Designing a minibinder for a bacterial peptidyl-prolyl cis-trans isomerase

The starting design is a helical minibinder of 83 residues that rests against a bacterial peptidyl-prolyl cis-trans isomerase through its third and fourth helices and the loop between them. Every structure here is computed, and every verdict on binding comes from a predicted interface score, with nothing measured.

Target sequence: MSKQVQFETTAGTIVIELDAERAPVTVANFLDYVKKGHYDGTIFHRVIKGFMIQGGGFEPGMKQKPTGEGIENEAKNGLRNQRYTLAMARTSDPHSASAQFFINTSDNGFLDNDRAQDGWGYAVFGKVVSGTEVVDLIERARTGRNGGHNDVPLEDVRIDRATEVV

Starting binder sequence: MEERVEELLRVLGEKTKEAIDYVSEALEELEEYVSEETAEKIRDLRMLLYFVRDEGGEKLEERIERYMEYLERIREDIRRESR

Here is the predicted structure of the unmutated complex.
Amino acid sequence: MSKQVQFETTAGTIVIELDAERAPVTVANFLDYVKKGHYDGTIFHRVIKGFMIQGGGFEPGMKQKPTGEGIENEAKNGLRNQRYTLAMARTSDPHSASAQFFINTSDNGFLDNDRAQDGWGYAVFGKVVSGTEVVDLIERARTGRNGGHNDVPLEDVRIDRATEVV
Amino acid sequence: MEERVEELLRVLGEKTKEAIDYVSEALEELEEYVSEETAEKIRDLRMLLYFVRDEGGEKLEERIERYMEYLERIREDIRRESR
């Protein structure tokens, strides 16, 4: 019962397998954003080398895209923030994730629920099953400040299209 | 080394983006002077600080307080290693 999403990006194609059994609320929410075209035209707007790449919230020019309400944090689901897994980005409120996600580029166990300093951590909901080399290419992007944002790739890495693979 | 971390705890307690930046840069320098295990904890804390710097939210100060507790534990590790 695995579901997959394909990101066609300016750096190449990434295919993600989603874990609806362990992260049902998160996966349903993510697929809703995919189906309504939310991720199309968004960029990987935050890249921290040796850590993760983050996307799904901004369009070119750091134009923030509107989202709905936050979802419950499913970080207690037993999935680990291992390299090439996807987790939901959020604010300091553990139950604030909506559309933004990140892809771990290292084993980031300090983000897991049982090790997290804030008592919650970040909810893993899937993993890259094709295109890990594309993720690594994005991780190596040169970054700088853009307005009030840090770690922004100097040249946009855009998701041209996000689609459910059937 | 403990005195440097004590200073960083005070600065981080200001709970501003500028304080986070200062502490993160200073922590990177400390990685060279501690055990590999402690350096890994310092790197993890640096990543957490970078991660939350731009996230904001009403609970940011509570998160920073937890990170200050983590930095305190790192100070304890450094004390043990320094004999």

In helix 3, the binder's F51 sits among the target's F51, M52, F102, L111 and Y122, while binder D44, M47 and L48 lie against target F110. The connecting loop reaches target T91, S92 and N150, and helix 4 runs past target S92, Q117 and D118. All mutations are in the binder, and each round is built on and compared with the best design so far.

1. What does E55R do in the binder's loop? Predicted affinity falls sharply. The glutamate lies against target T91, and with arginine the model finds no reliable placement for the binder. Target R46 and R90 are nearby, so the new positive charge may be repelled.

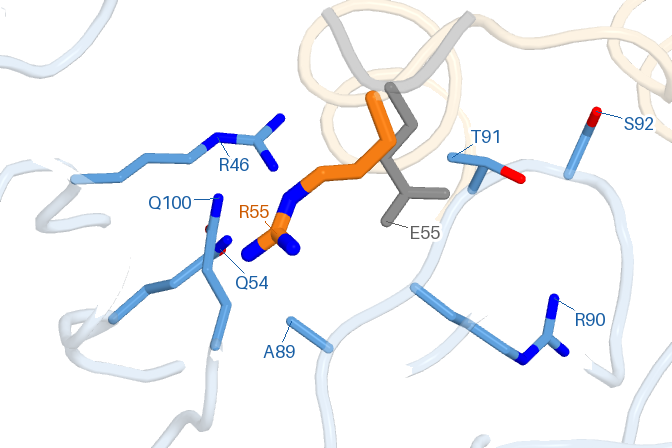
E55R on the earlier pose near target R46, R90 and T91, with the old side chain gray, the new one orange and target residues blue. Only one of the repeated predictions is pictured each time, with dashes for its possible hydrogen bonds; the text goes by what most predictions agree on, which may be fewer bonds.

2. How do D44E in helix 3 and D54E and G56S in the loop fare together? They are predicted to weaken binding, and the binder shifts position. E44 keeps target F110 and adds a hydrogen bond to the backbone of target Q117. However, the longer E54 loses the aspartate's hydrogen bonds to target N150, and S56 loses the glycine's to target S92. Those losses may outweigh the gain.

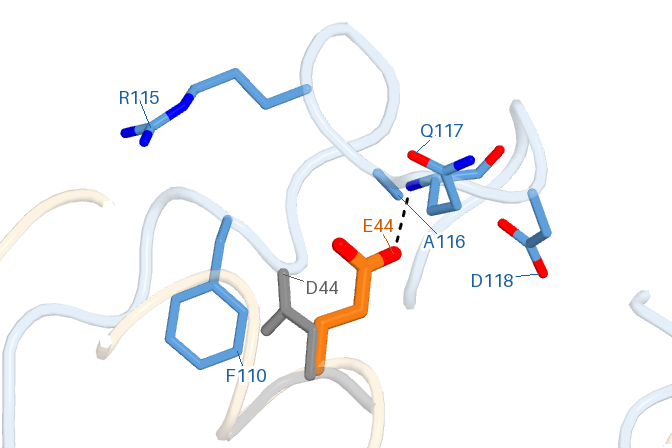
D44E near target F110, R115 and Q117, with the old binder laid onto the new pose.

3. What follows from D21W, Y50W and R73T, in helices 2, 3 and 4? The predicted effect is negative. Position 21 has no lasting contact before or after, and W50 repeats the tyrosine's contacts with target R46 and I48. The visible loss is R73's hydrogen bond to target Q117, perhaps beyond a threonine's reach, but no mutation is tested alone.

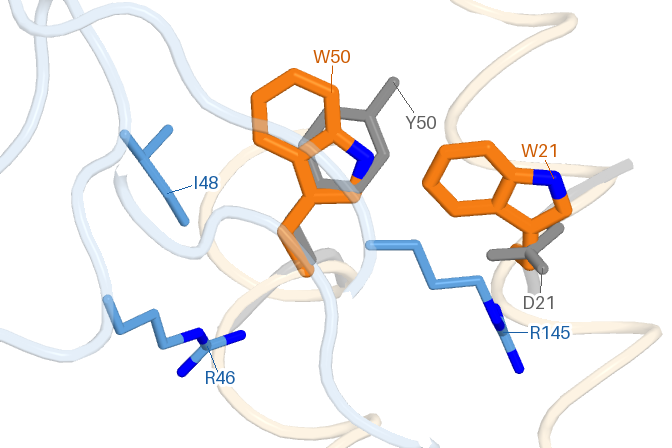
Y50W and D21W with target R46, I48 and R145.

4. What about lysine in the loop, E55K? This variant is much less likely to bind, by the model. The glutamate's contact with target T91 gives way to an uncertain placement of the whole binder. Two different basic residues now give the same result, suggesting that positive charge suits this spot poorly.

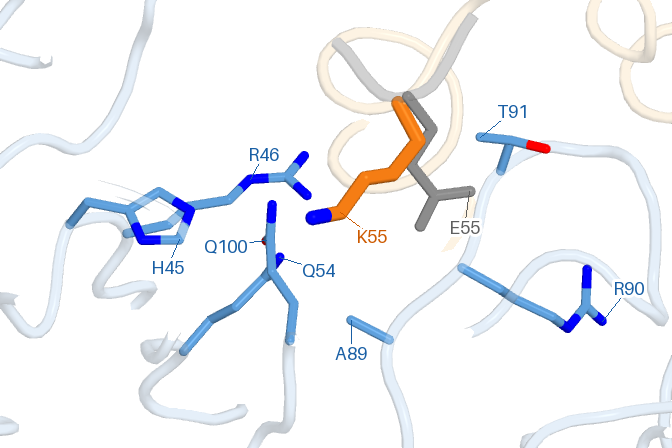
E55K on the earlier pose near target R46, R90 and T91.

5. How does the design respond to D21N, F51S, R63Q and Y67F, spread over three helices? Predicted affinity drops steeply, and no dependable pose emerges. Serine is too small and polar to fill the hydrophobic pocket that binder F51 occupies, and glutamine cannot repeat R63's salt bridge with target D118. Either could matter, as could the mutations at 21 and 67.

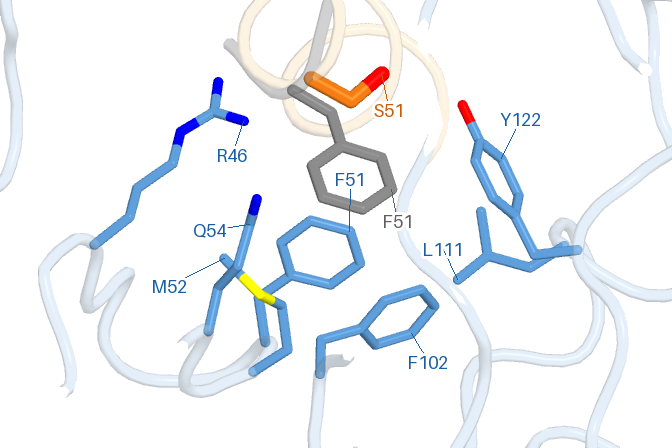
F51S on the earlier pose among target F51, M52, F102, L111 and Y122.

6. What comes of F51Y in helix 3 with D54E and E55S in the loop? The set is far inferior by the score, and the model cannot place the binder with confidence. Tyrosine brings a hydroxyl to a largely nonpolar pocket, while the loop mutations alter the residues that meet target N150 and T91. Their effects cannot be separated.

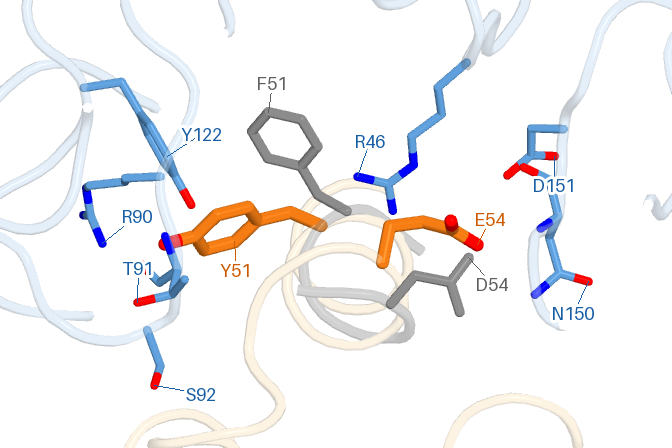
F51Y and D54E on the earlier pose near target R46, Y122 and N150.

7. What happens with Y50F in helix 3, plus G57S and E58I at the start of helix 4? The predicted effect is strongly negative. F50 keeps the tyrosine's contacts with target R46 and I48. Positions 57 and 58 lose only glancing contacts, but binder G56 and K59 also lose their backbone hydrogen bonds to target S92. The mutations may reshape the turn that presents those backbone groups.

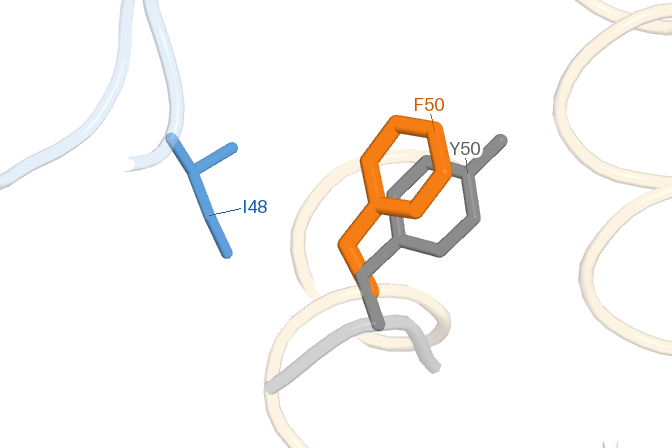
Y50F beside target I48.

8. How do F51I, G56Y and R73H work out across helix 3, the loop and helix 4? They are predicted to weaken binding greatly, leaving no trustworthy pose. Branched isoleucine may fit the pocket poorly, tyrosine may crowd the turn at target S92, and histidine may fall short of target Q117. None of these explanations is isolated.

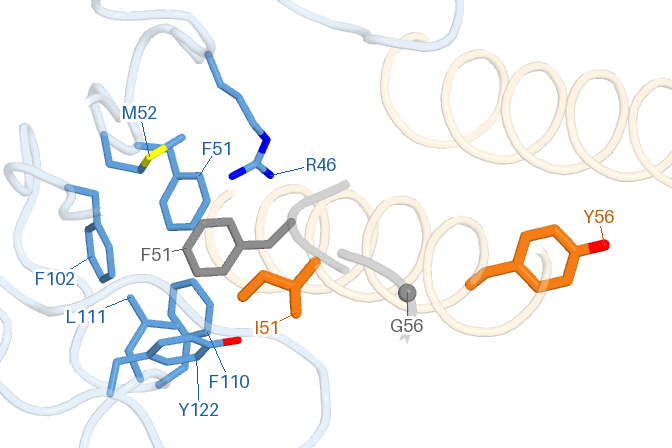
F51I and G56Y, with target F51, M52, F102, L111 and Y122.

9. What do M47K and F51M in helix 3 do alongside R73K in helix 4? Predicted affinity rises, and this becomes the best design so far. K47 still lies against target F51 and F110 and adds a hydrogen bond to the backbone of target G50, plausibly using both its hydrocarbon stem and its charged tip. M51 stays in the pocket against target F51, F102 and Y122, though it loses target R46, M52 and L111, and K73 lets go of target Q117. Binder D21 gains a hydrogen bond to target N150, while binder R53 trades target N150 and D151 for the backbone of target G148. The credit belongs to the set.

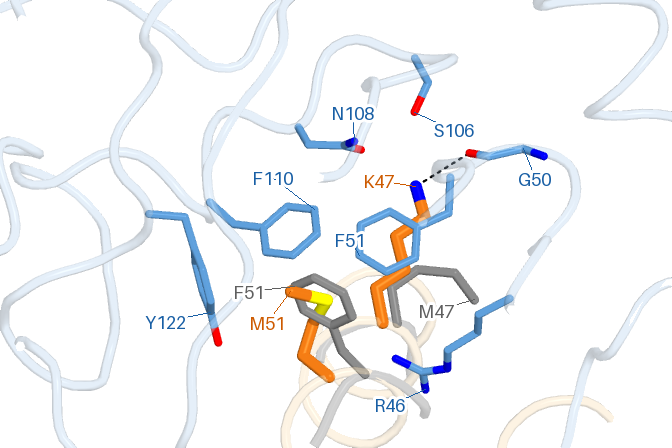
F51M and M47K with target G50, F51, F110 and Y122.

10. What does R63M do alone in helix 4? Binding becomes less likely, by the model. Arginine lies against target S92, forms a salt bridge with target D118 and hydrogen-bonds to target Y122, whereas methionine makes no lasting contact here. In this setting, those links seem worth more than relief from the like charge of target R90.

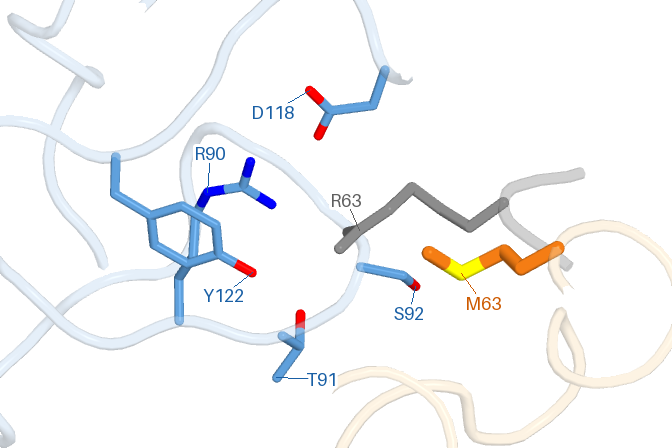
R63M near target R90, S92, D118 and Y122.

11. How does G56E fare in the loop? It is inferior by the score. The glycine's backbone hydrogen bonds to target S92 disappear, and glutamate only grazes target T91 and S92. Binder D54 also loses a salt bridge with target R46. The loop seems to give up its grip on target S92 with nothing to replace it.

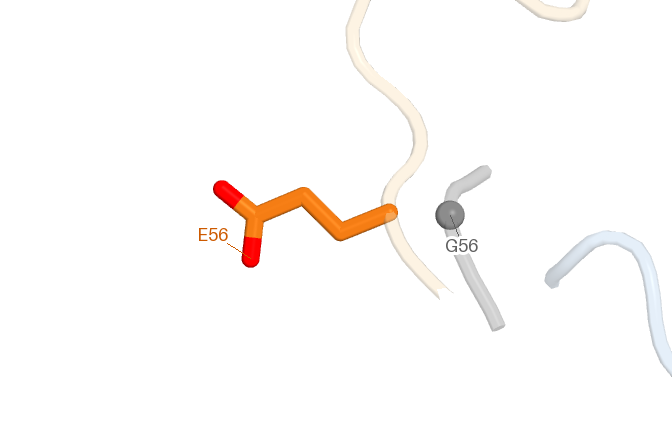
G56E, with no target residue close enough to be drawn.

12. What results from D21K in helix 2, D44E in helix 3 and E55D in the loop? Predicted affinity falls. E44 keeps target F110 and pairs with target R115, but K21 loses the hydrogen bond to target N150. The shorter D55 pairs with target R46 and keeps T91, while giving up the glutamate's contacts with target R90 and Y122. New salt bridges apparently need not repay lost contacts.

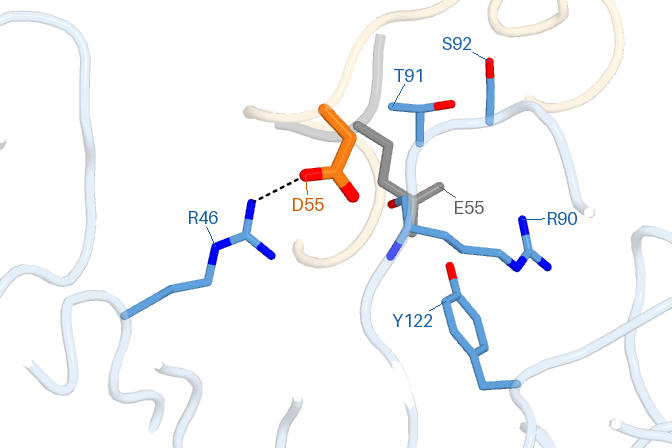
E55D among target R46, R90, T91 and Y122.

13. What does Y50M do in helix 3? The predicted effect is positive, and the mutation is carried forward. Like tyrosine, methionine lies against target I48 and makes a backbone hydrogen bond to target R46, while binder R53 regains contact with target N150. A flexible side chain may settle better here than a ring, though the contacts barely explain the gain.

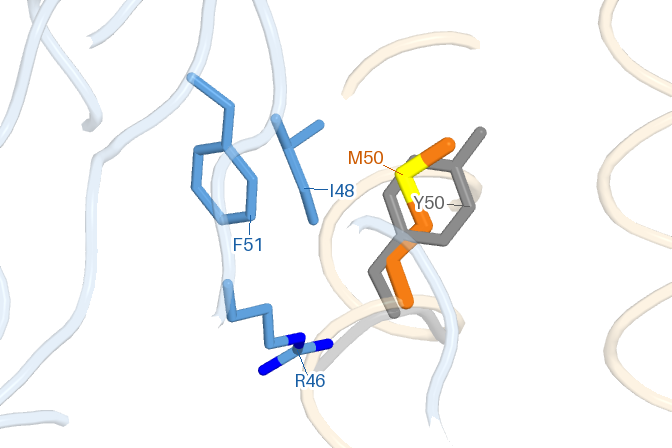
Y50M with target R46, I48 and F51.

14. How does the charge reversal E62K play out in helix 4? It is predicted to weaken binding. Neither side chain holds a lasting contact with the target. Binder R53 leaves the backbone of target G148 for a salt bridge with target D151, moving close to the like-charged target R46. These indirect shifts offer no clear cause.

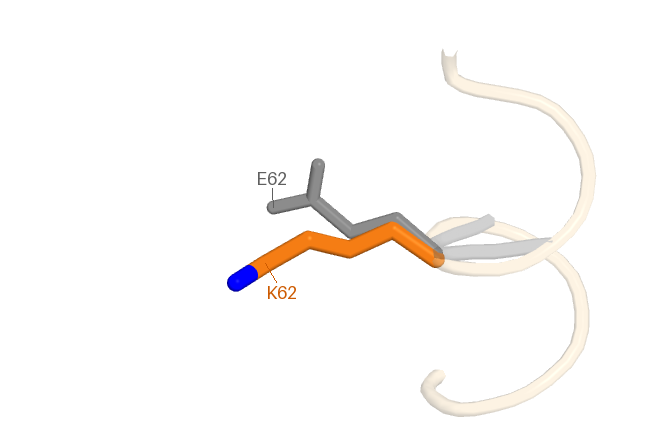
E62K, with no target residue close enough to be drawn.

15. What comes of G56P in the loop with K59S, R63M and R66V in helix 4? The combination is superior by the score and becomes the best design so far. P56 gives up the glycine's hydrogen bonds to target S92, but S59 bonds to both the backbone and the side chain of that residue. M63 loses target D118 and Y122 yet stays against S92, and V66 rests on target Q117 and D118, which the arginine only brushed. Binder K17 also gains a hydrogen bond to the backbone of target G148. Since R63M alone lowers predicted affinity, its effect either depends on its neighbors or is outweighed by them. Smaller side chains may let helix 4 sit closer.

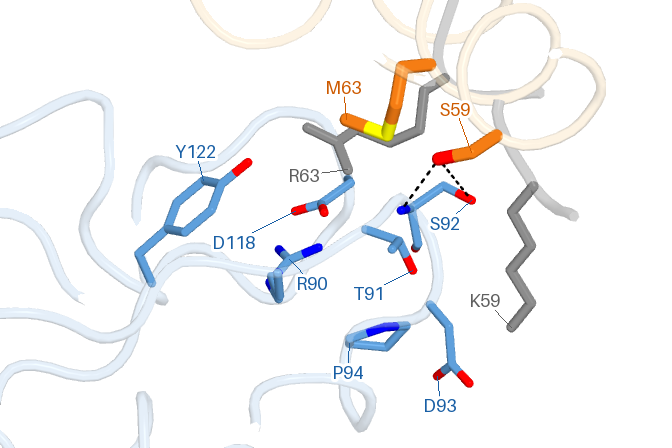
R63M and K59S near target R90, S92, D118 and Y122.

16. What do D44F and M50L in helix 3 do with Y70R in helix 4? Predicted affinity falls a long way, and the binder's position becomes uncertain. Phenylalanine cannot keep D44's salt bridge with target R115, leucine changes the shape facing target I48, and arginine replaces a ring lying on target Q117. Any of these could contribute.

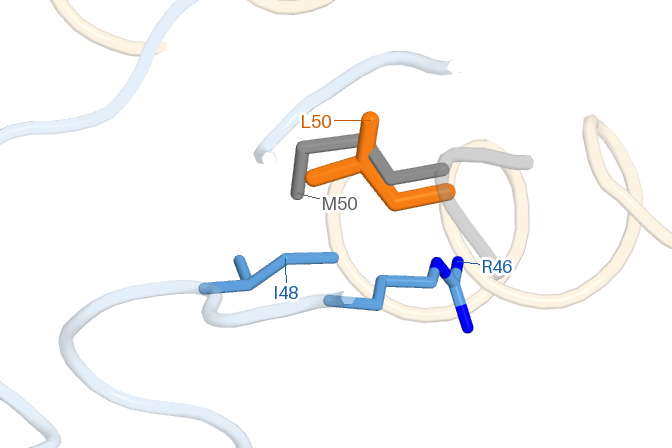
M50L beside target R46 and I48.

17. How does K17E in helix 2 fare with K47Q, L48M and M51R in helix 3? The variant is far less likely to bind, by the model, and has no convincing pose. Arginine in the hydrophobic pocket, close to target R46, is a plausible cause. The other mutations also alter residues that meet target G148, G50 and F110, so it cannot take sole blame.

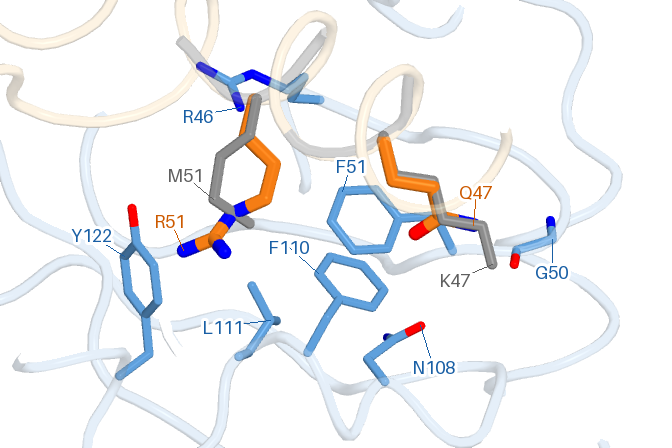
M51R and K47Q on the earlier pose near target R46, G50, F51 and F110.

The best design overall comes from round 15 and carries M47K, Y50M, F51M, G56P, K59S, R63M, R66V and R73K. It is far superior to the start by the score, and its interface is predicted with confidence.

Final binder sequence: MEERVEELLRVLGEKTKEAIDYVSEALEELEEYVSEETAEKIRDLRKLLMMVRDEPGESLEEMIEVYMEYLEKIREDIRRESR

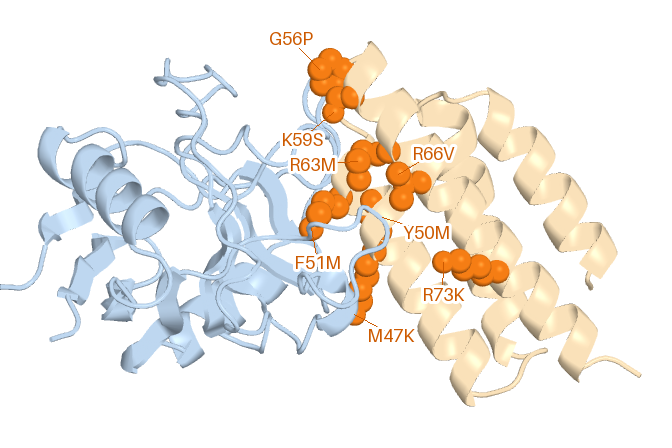
The final complex, with the target pale blue, the binder pale orange and the side chains that differ from the start as orange spheres.

The predictions favor a hydrophobic center on helix 3: methionine at binder position 51 against target F51, L111 and Y122, methionine at 50 on target I48, and L48 on target F110. Around it, they favor polar residues that have partners, with binder K47 reaching the backbone of target G50, D44 pairing with target R115, R53 with target D151, and the short D54 bonding to target N150.

They also favor a hold on target S92, first supplied by the binder's loop backbone and finally by S59, E62 and M63. Further along helix 4, binder V66, Y70 and K73 meet target Q117. Many of these preferences rest on grouped mutations.

The clearest thing the predictions advise against is positive charge at binder position 55. They also disfavor lysine at 62, glutamate at 56, and removing R63 without other changes nearby. Polar, charged or branched residues at 51 and glutamate at 54 appear only in combinations with lower predicted affinity, so they call for caution.